Side-chain swaps in a nanobody against DNA-directed RNA polymerase subunit H

Target, DNA-directed RNA polymerase subunit H: MRWKWLPYHEKLSMAQAKRELKALNIDIEELPLIKISDAVLIDMEERGVRIKVGDIIKISRNSKVAGEGYEYYRRVVL

Starting nanobody, numbered sequentially along the chain: QVQLQESGGGLVQAGGSLRLSCAAAGRTSNLKTMGWFRQAPGKEREFVGTMNLSGGTTYYADSVKGRFIISRDNAKNTVYLQMNSLKPEDTAVYYCAATLFGSVEEEAFAYWGQGTQVTVSS

Modelled complex:
């Protein structure tokens, strides 16, 4: 298994998610999924971010040097 | 929206070679990256290698560098994994995967094949 840094996770408003995905020519139905029970989402809720099924999570890393860590998106499901 | 089908798995002796194929069908024009993951019995699925579909740049796990080569056909709907100098520890189910993103993180891959078994005997 690759040694991984935890990337930044951010809940987007639906309006922002639609704008960003449209700019990428990606339909929401095409996104990889994340279960609402995922430990990352539970941690976000413990810090005060309400998460519900259908929400869009943006994942990013702040480094271009590694050649990885582009932004990507996951859709919350049960 | 995208369907992936692996083929080419089988039984091979240590030191041998095997070539896996992954055919992509459906809405393939917006795929950014295709790659290979593997899962040995009782272990977590692990990264093997990826190819960026626009420029052909490849990236490999350290455990397979120099032995495995990812390539694709001219139509860009099929990617291959050439596995050389195979070892018993390469035994696993190999999965083809694809993503709309440039990330090589497993969680960014929305599309997965059913897997093909590779068994390397000593």
């Amino acid at each position: 298994m690759r040694w991984k840094w935890l990337p930044y996770h951010e809940k987007l408003s639906m309006a922002q998610a639609k704008r960003e995905l449209k700019a990428l020519n990606i339909d929401i139905e095409e996104l990889p999924l994340i279960k609402i029970s995922d430990a990352v989402l539970i941690d976000m809720e413990e810090r005060g971010v309400r998460i519900k099924v259908g929400d869009i999570i943006k994942i990013s890393r702040n480094s271009k040097v590694a050649g990885e860590g582009y932004e990507y998106y996951r859709r919350v499901v049960l | 929206q995208v369907q992936l089908q692996e083929s080419g798995g089988g039984l091979v002796q240590a030191g041998g070679s095997l070539r896996l194929s992954c055919a992509a069908a459906g809405r393939t024009s917006n795929l950014k990256t295709m790659g290979w993951f593997r899962q040995a019995p009782g272990k977590e699925r692990e990264f093997v290698g990826t190819m960026n579909l626009s420029g052909g740049t490849t990236y490999y796990a350290d455990s397979v560098k120099g032995r495995f080569i990812i390539s694709r056909d001219n139509a860009k709907n099929t990617v291959y994994l050439q596995m050389n100098s195979l070892k018993p520890e390469d035994t696993a189910v190999y999965y083809c995967a694809a993503t709309l993103f440039g990330s090589v993180e497993e969680e960014a891959f929305a599309y997965w094949g059913q897997g093909t078994q590779v068994t390397v005997s000593s």

Every structure and binding outcome described here was predicted by computation, not measured.

The first candidate combined V104T and A110N in CDR3, and predicted binding was essentially unchanged. Asn110 kept alanine's contact with target Pro32 and added a hydrogen bond to the backbone of target Glu30, while Thr104 found no lasting partner. The starting design remained the parent.

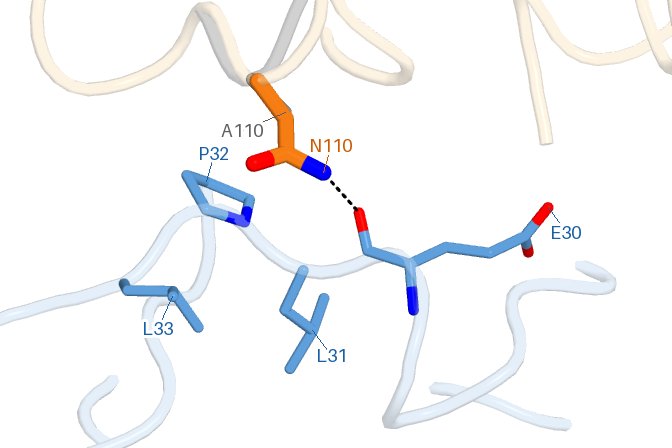
A110N beside target Glu30 and Pro32, with the old side chain gray, the new one orange and target residues blue. Each close-up shows one of several predicted models, with close polar atoms joined by dashes; the text counts only contacts that most of the models share.

With N30S, Y59F, F101R and A110V, computed binding went down sharply, and the nanobody could not be placed reliably. The parent's Phe101 lay against target Ile26, Leu31, Pro32, Tyr72 and Tyr73. Putting a charge into that hydrophobic patch was a likely cause, though the swap was not isolated.

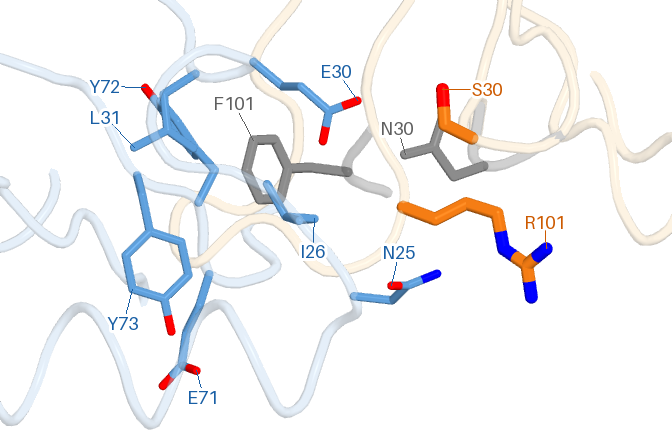
F101R and N30S overlaid on the parent's pose, near target Asn25, Ile26, Leu31 and Tyr73.

N30K, G102F, S103A and V104L together were expected to enhance affinity. In CDR1, where asparagine had only grazed the target, Lys30 formed salt bridges with target Asp27 and Glu30 and hydrogen-bonded to the Asn25 backbone, partly taking over from the nanobody's Arg27. In CDR3, Phe102 and Leu104 covered a largely unused target patch of Val65, Ala66 and Tyr70, with a backbone hydrogen bond from Leu104 to that tyrosine. Residue 103 moved from target Tyr72 to Tyr70. Both charge pairing and nonpolar burial may have helped, and this candidate became the parent.

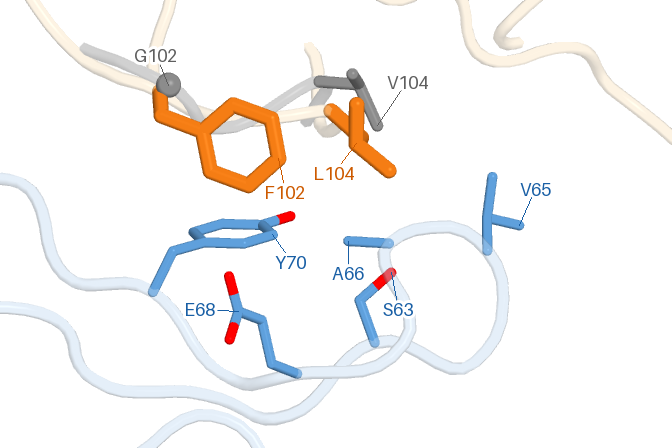
V104L and G102F with target Val65, Ala66 and Tyr70.

L100A, E105Q, E107Q and A108L made predicted binding much weaker, leaving no credible complex. In the parent, Leu100 had rested on target Ile26 and Glu30, Glu105 had paired with target Arg61, and Glu107 had lain against target Arg74. Neutralizing acids beside these arginines plausibly contributed.

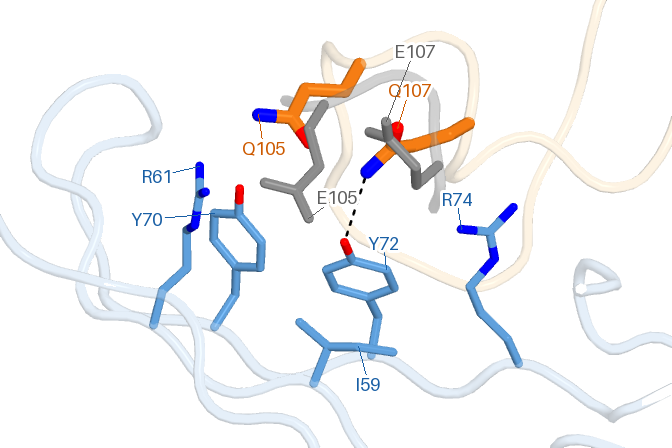
E105Q and E107Q with target Arg61, Tyr72 and Arg74.

After F101W and L104M, the modelled interface deteriorated badly. Trp101 touched the same target residues as phenylalanine, but Met104 lost leucine's hold on target Val65, Ala66 and Tyr70, and neighboring Phe102 and Ala103 also shed contacts. That pointed toward the flexible methionine, although the larger ring could have displaced the loop.

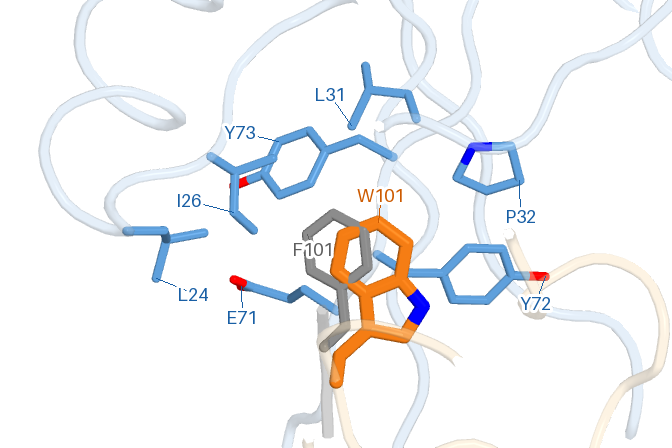
F101W among target Ile26, Leu31, Pro32, Tyr72 and Tyr73.

The combination of L100S, F102G, A103V and L104F was computed to be unfavorable. Val103 added target Tyr72, but Ser100 no longer reached target Glu30, and neither Gly102 nor Phe104 held a stable contact. Uncovering target Val65 and Ala66 probably outweighed the gain.

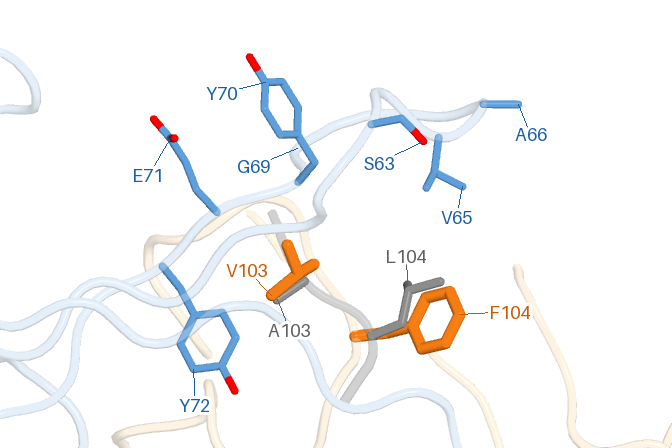
L104F and A103V with target Val65, Ala66, Tyr70 and Tyr72.

A103M alone was expected to reduce affinity. Methionine left target Tyr70 for Arg61, Gly69 and Tyr72, while the nanobody's Phe102 came off target Ala66 and Tyr70, and Leu104 off Ala66. The longer side chain apparently gained its contacts at its neighbors' expense.

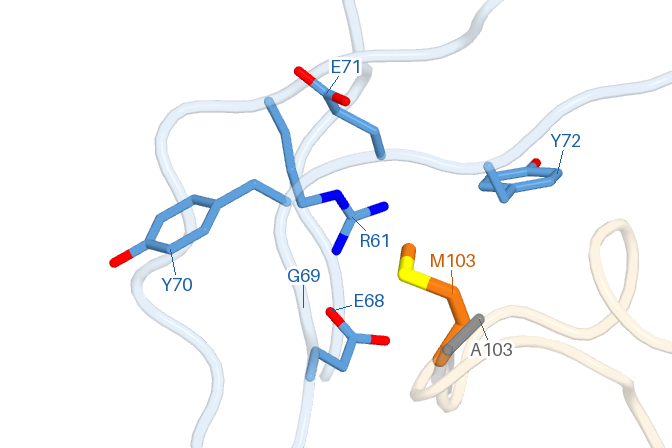
A103M with target Arg61, Gly69, Tyr70 and Tyr72.

For F102T with L104F, computed binding went down. Thr102 merely brushed target Tyr70, and Phe104 kept that tyrosine but lacked leucine's backbone hydrogen bond and its contacts with target Val65 and Ala66. Threonine was perhaps too small, and a flat ring a poor substitute for branched leucine.

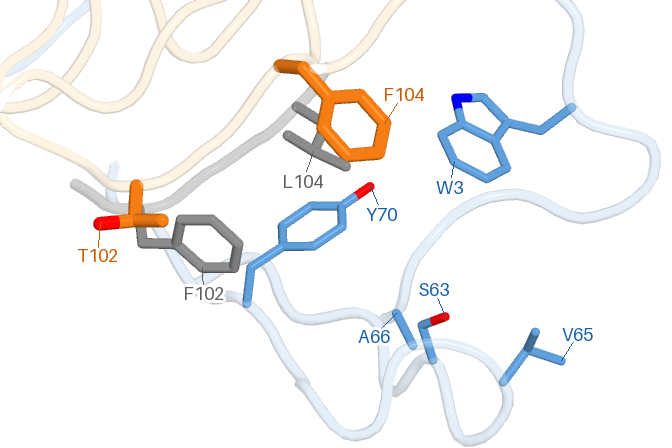
L104F and F102T near target Val65, Ala66 and Tyr70.

The candidate carrying R27N, A103I, L104Y and A108L had far weaker predicted binding and no dependable docking position. It removed the arginine paired with target Glu30 and enlarged residues facing target Tyr70 and Tyr72. Crowding was possible, but no single swap could be blamed.

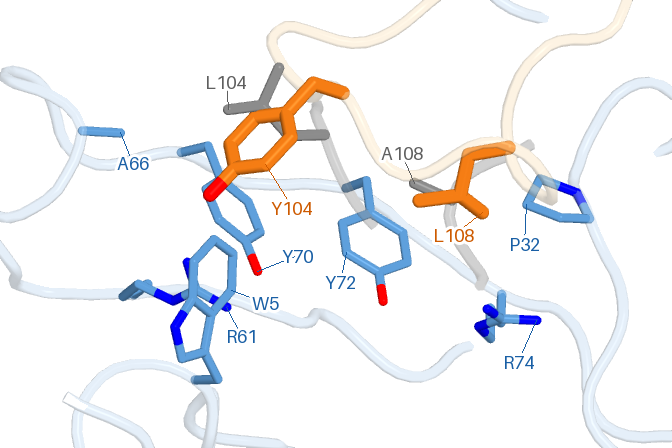
L104Y and A108L with target Ala66, Tyr70 and Tyr72.

R27T, F102L, A108Q and Y111R were computed to be strongly unfavorable, and the binding geometry was unresolved. The swaps took away Arg27's charge and Phe102's ring, and put a longer, polar side chain where Ala108 had met target Tyr72. Any of these could have mattered.

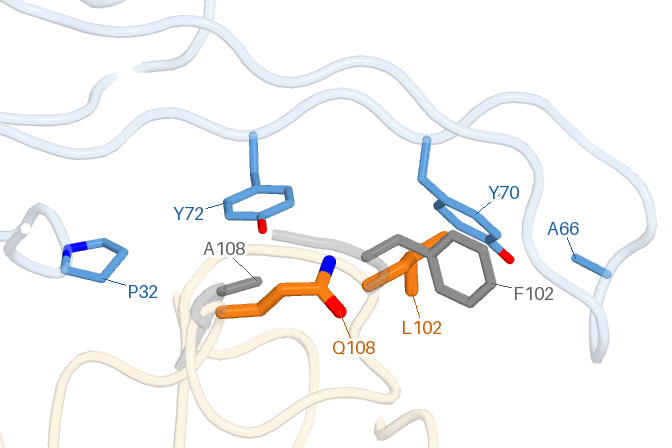
F102L and A108Q near target Ala66, Tyr70 and Tyr72.

With the single swap A108I, the modelled interface deteriorated severely. Isoleucine kept target Tyr72 and added Tyr70, but the nanobody lost Ala103's packing and Leu104's hydrogen bond to Tyr70, along with Glu105's hydrogen bond to Tyr72. New bonds from Glu107 to target Arg61 and Tyr72 did not compensate. Alanine's small size seemed to let the rest of the loop settle.

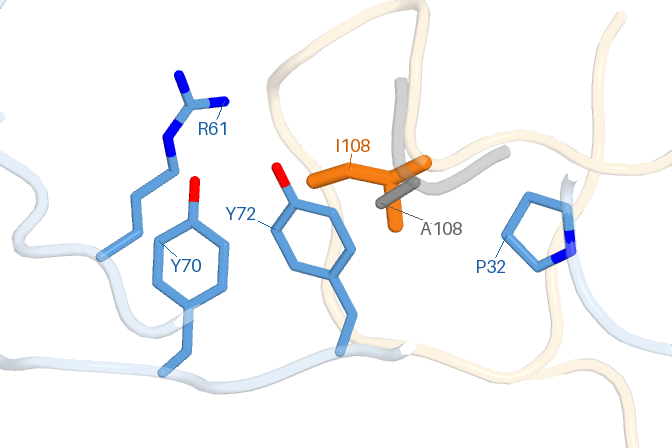
A108I with target Pro32, Arg61, Tyr70 and Tyr72.

E105D made predicted binding stronger. Aspartate preserved the salt bridge to target Arg61 and the hydrogen bonds to target Tyr70 and Tyr72, and now also lay against Tyr70, while Phe102 gained target Glu68. The same charge on a side chain one methylene shorter probably allowed a closer fit. This candidate became the parent.

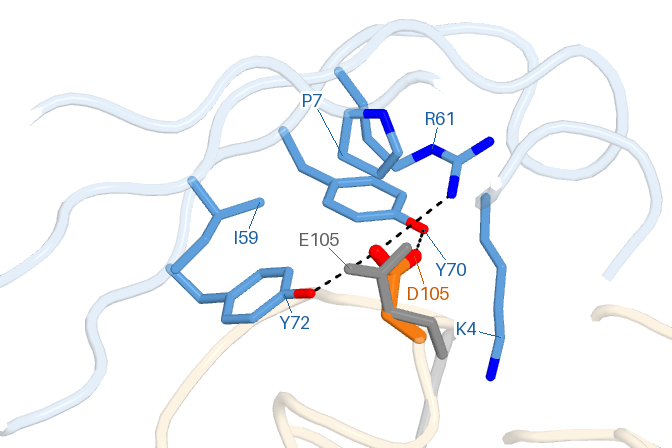
E105D with target Arg61, Tyr70 and Tyr72.

When L100F, F101Y, A103V and A110P were introduced, computed binding fell steeply and no convincing complex emerged. Extra bulk beside target Ile26, a hydroxyl in Phe101's hydrophobic site and a proline constraining the loop were all reasonable suspects.

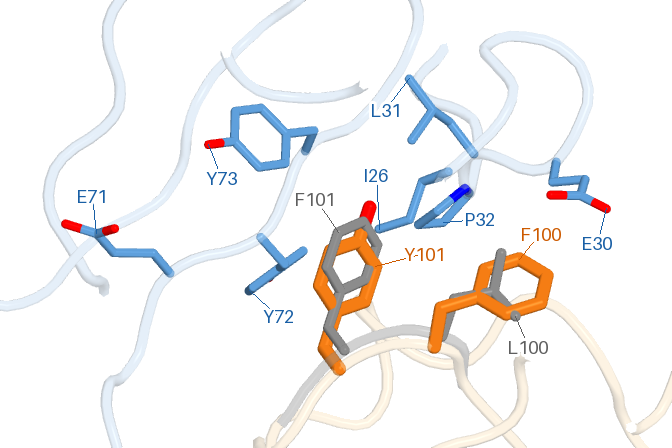
F101Y and L100F with target Ile26, Glu30, Leu31 and Tyr73.

D105S with E106T was expected to reduce affinity greatly. Ser105 still touched target Tyr72 but lost the salt bridge to Arg61 and the hydrogen bonds to the tyrosines. Nanobody residue 106 had no persistent contact before or after, so losing the carboxylate at 105 was the likelier cause.

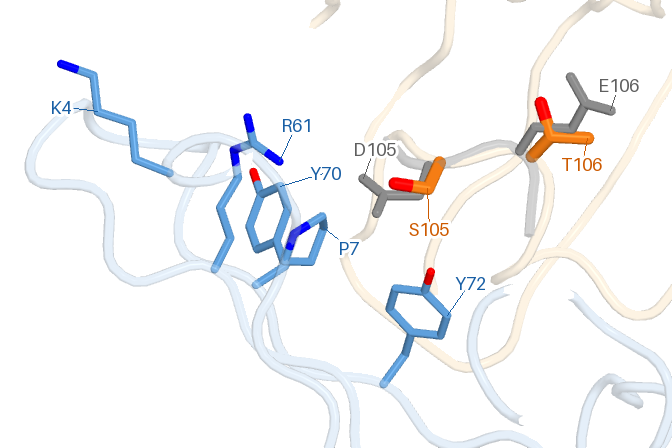
D105S and E106T near target Arg61, Tyr70 and Tyr72.

K30R, L100M, L104F and E107R left predicted binding much weaker. Arg30 and Met100 retained their predecessors' partners. Phe104, however, again missed target Val65 and Ala66, and Arg107 brought a positive charge close to target Arg74, suggesting repulsion on top of lost packing.

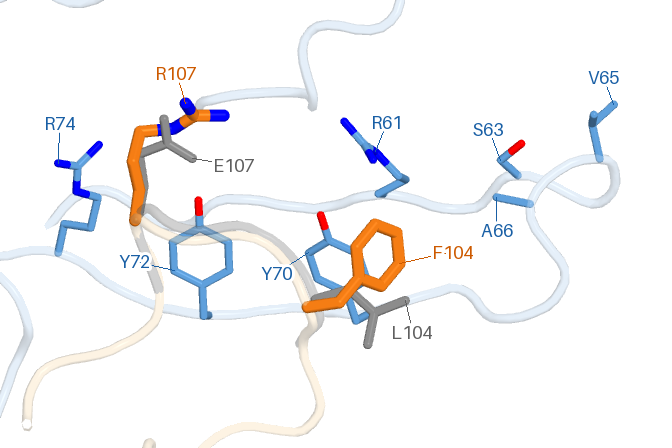
L104F and E107R with target Val65, Ala66, Tyr70 and Arg74.

The pair T99S and E106A was computed to be favorable, and this candidate became the parent. Neither CDR3 position engaged the target consistently before or after, so the contacts did not explain the gain.

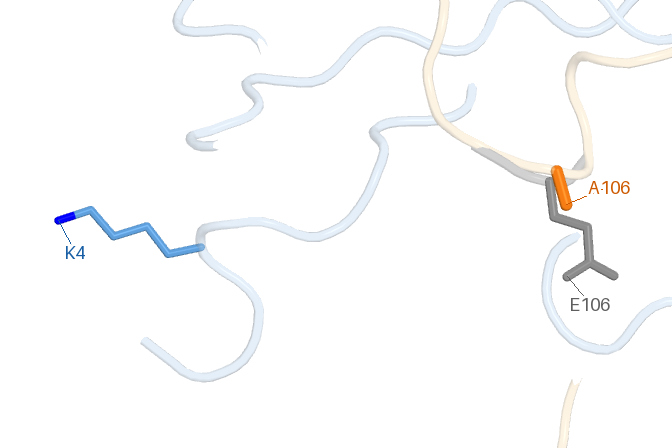
E106A with target Lys4.

With L100R, F102S, A108D and A110G, predicted binding was far weaker, and the model gave no trustworthy arrangement of the two proteins. In the parent, Leu100 had met target Ile26 and Glu30, Phe102 had covered target Ala66, Glu68 and Tyr70, and Ala108 and Ala110 had rested on target Tyr72 and Pro32, respectively. Trading these nonpolar side chains for charged or smaller residues probably undid that packing, though their separate effects could not be told apart.

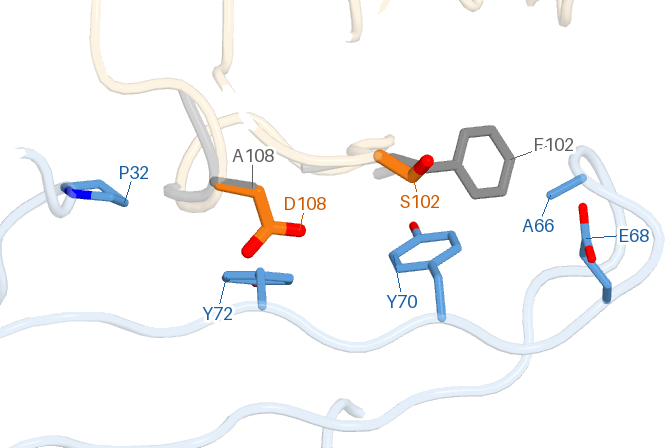
F102S and A108D overlaid on the parent's pose, near target Ala66, Glu68, Tyr70 and Tyr72.

The candidate that added T99S and E106A remained the parent and was the best overall, with a confidently modelled interface and far stronger predicted binding than the start. It carried N30K, T99S, G102F, S103A, V104L, E105D and E106A.

Its sequence: QVQLQESGGGLVQAGGSLRLSCAAAGRTSKLKTMGWFRQAPGKEREFVGTMNLSGGTTYYADSVKGRFIISRDNAKNTVYLQMNSLKPEDTAVYYCAASLFFALDAEAFAYWGQGTQVTVSS

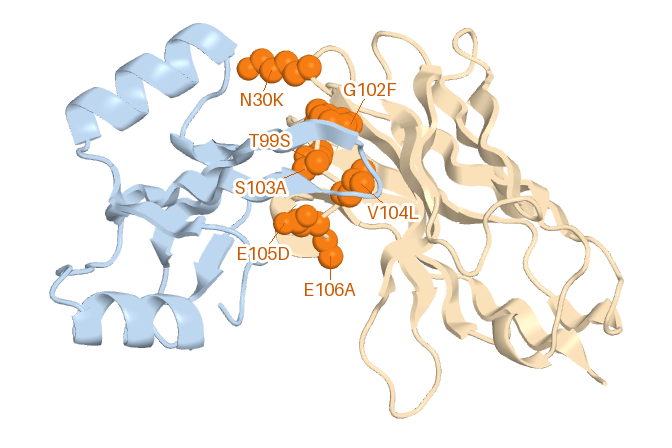
The final complex, with the target pale blue, the nanobody pale orange and side chains that differ from the start as orange spheres.

Against this target, the predictions favored an interface carried by hydrophobic CDR3 residues: Leu100 and Phe101 on the patch around target Ile26, and Phe102 and Leu104 on the patch around target Ala66 and Tyr70, with the nanobody's Phe47 and Tyr59 also meeting target Val65. They favored small alanines at 103 and 108 against the target's tyrosines, and complementary charges nearby: Lys30 for target Glu30, the short acid Asp105 for target Arg61, and Glu107 beside target Arg74. Single swaps argued directly against added bulk at 103 or 108. Combined swaps argued, less certainly, against replacing Phe101, Phe102 or Leu104, neutralizing position 105, or putting a positive charge at 107.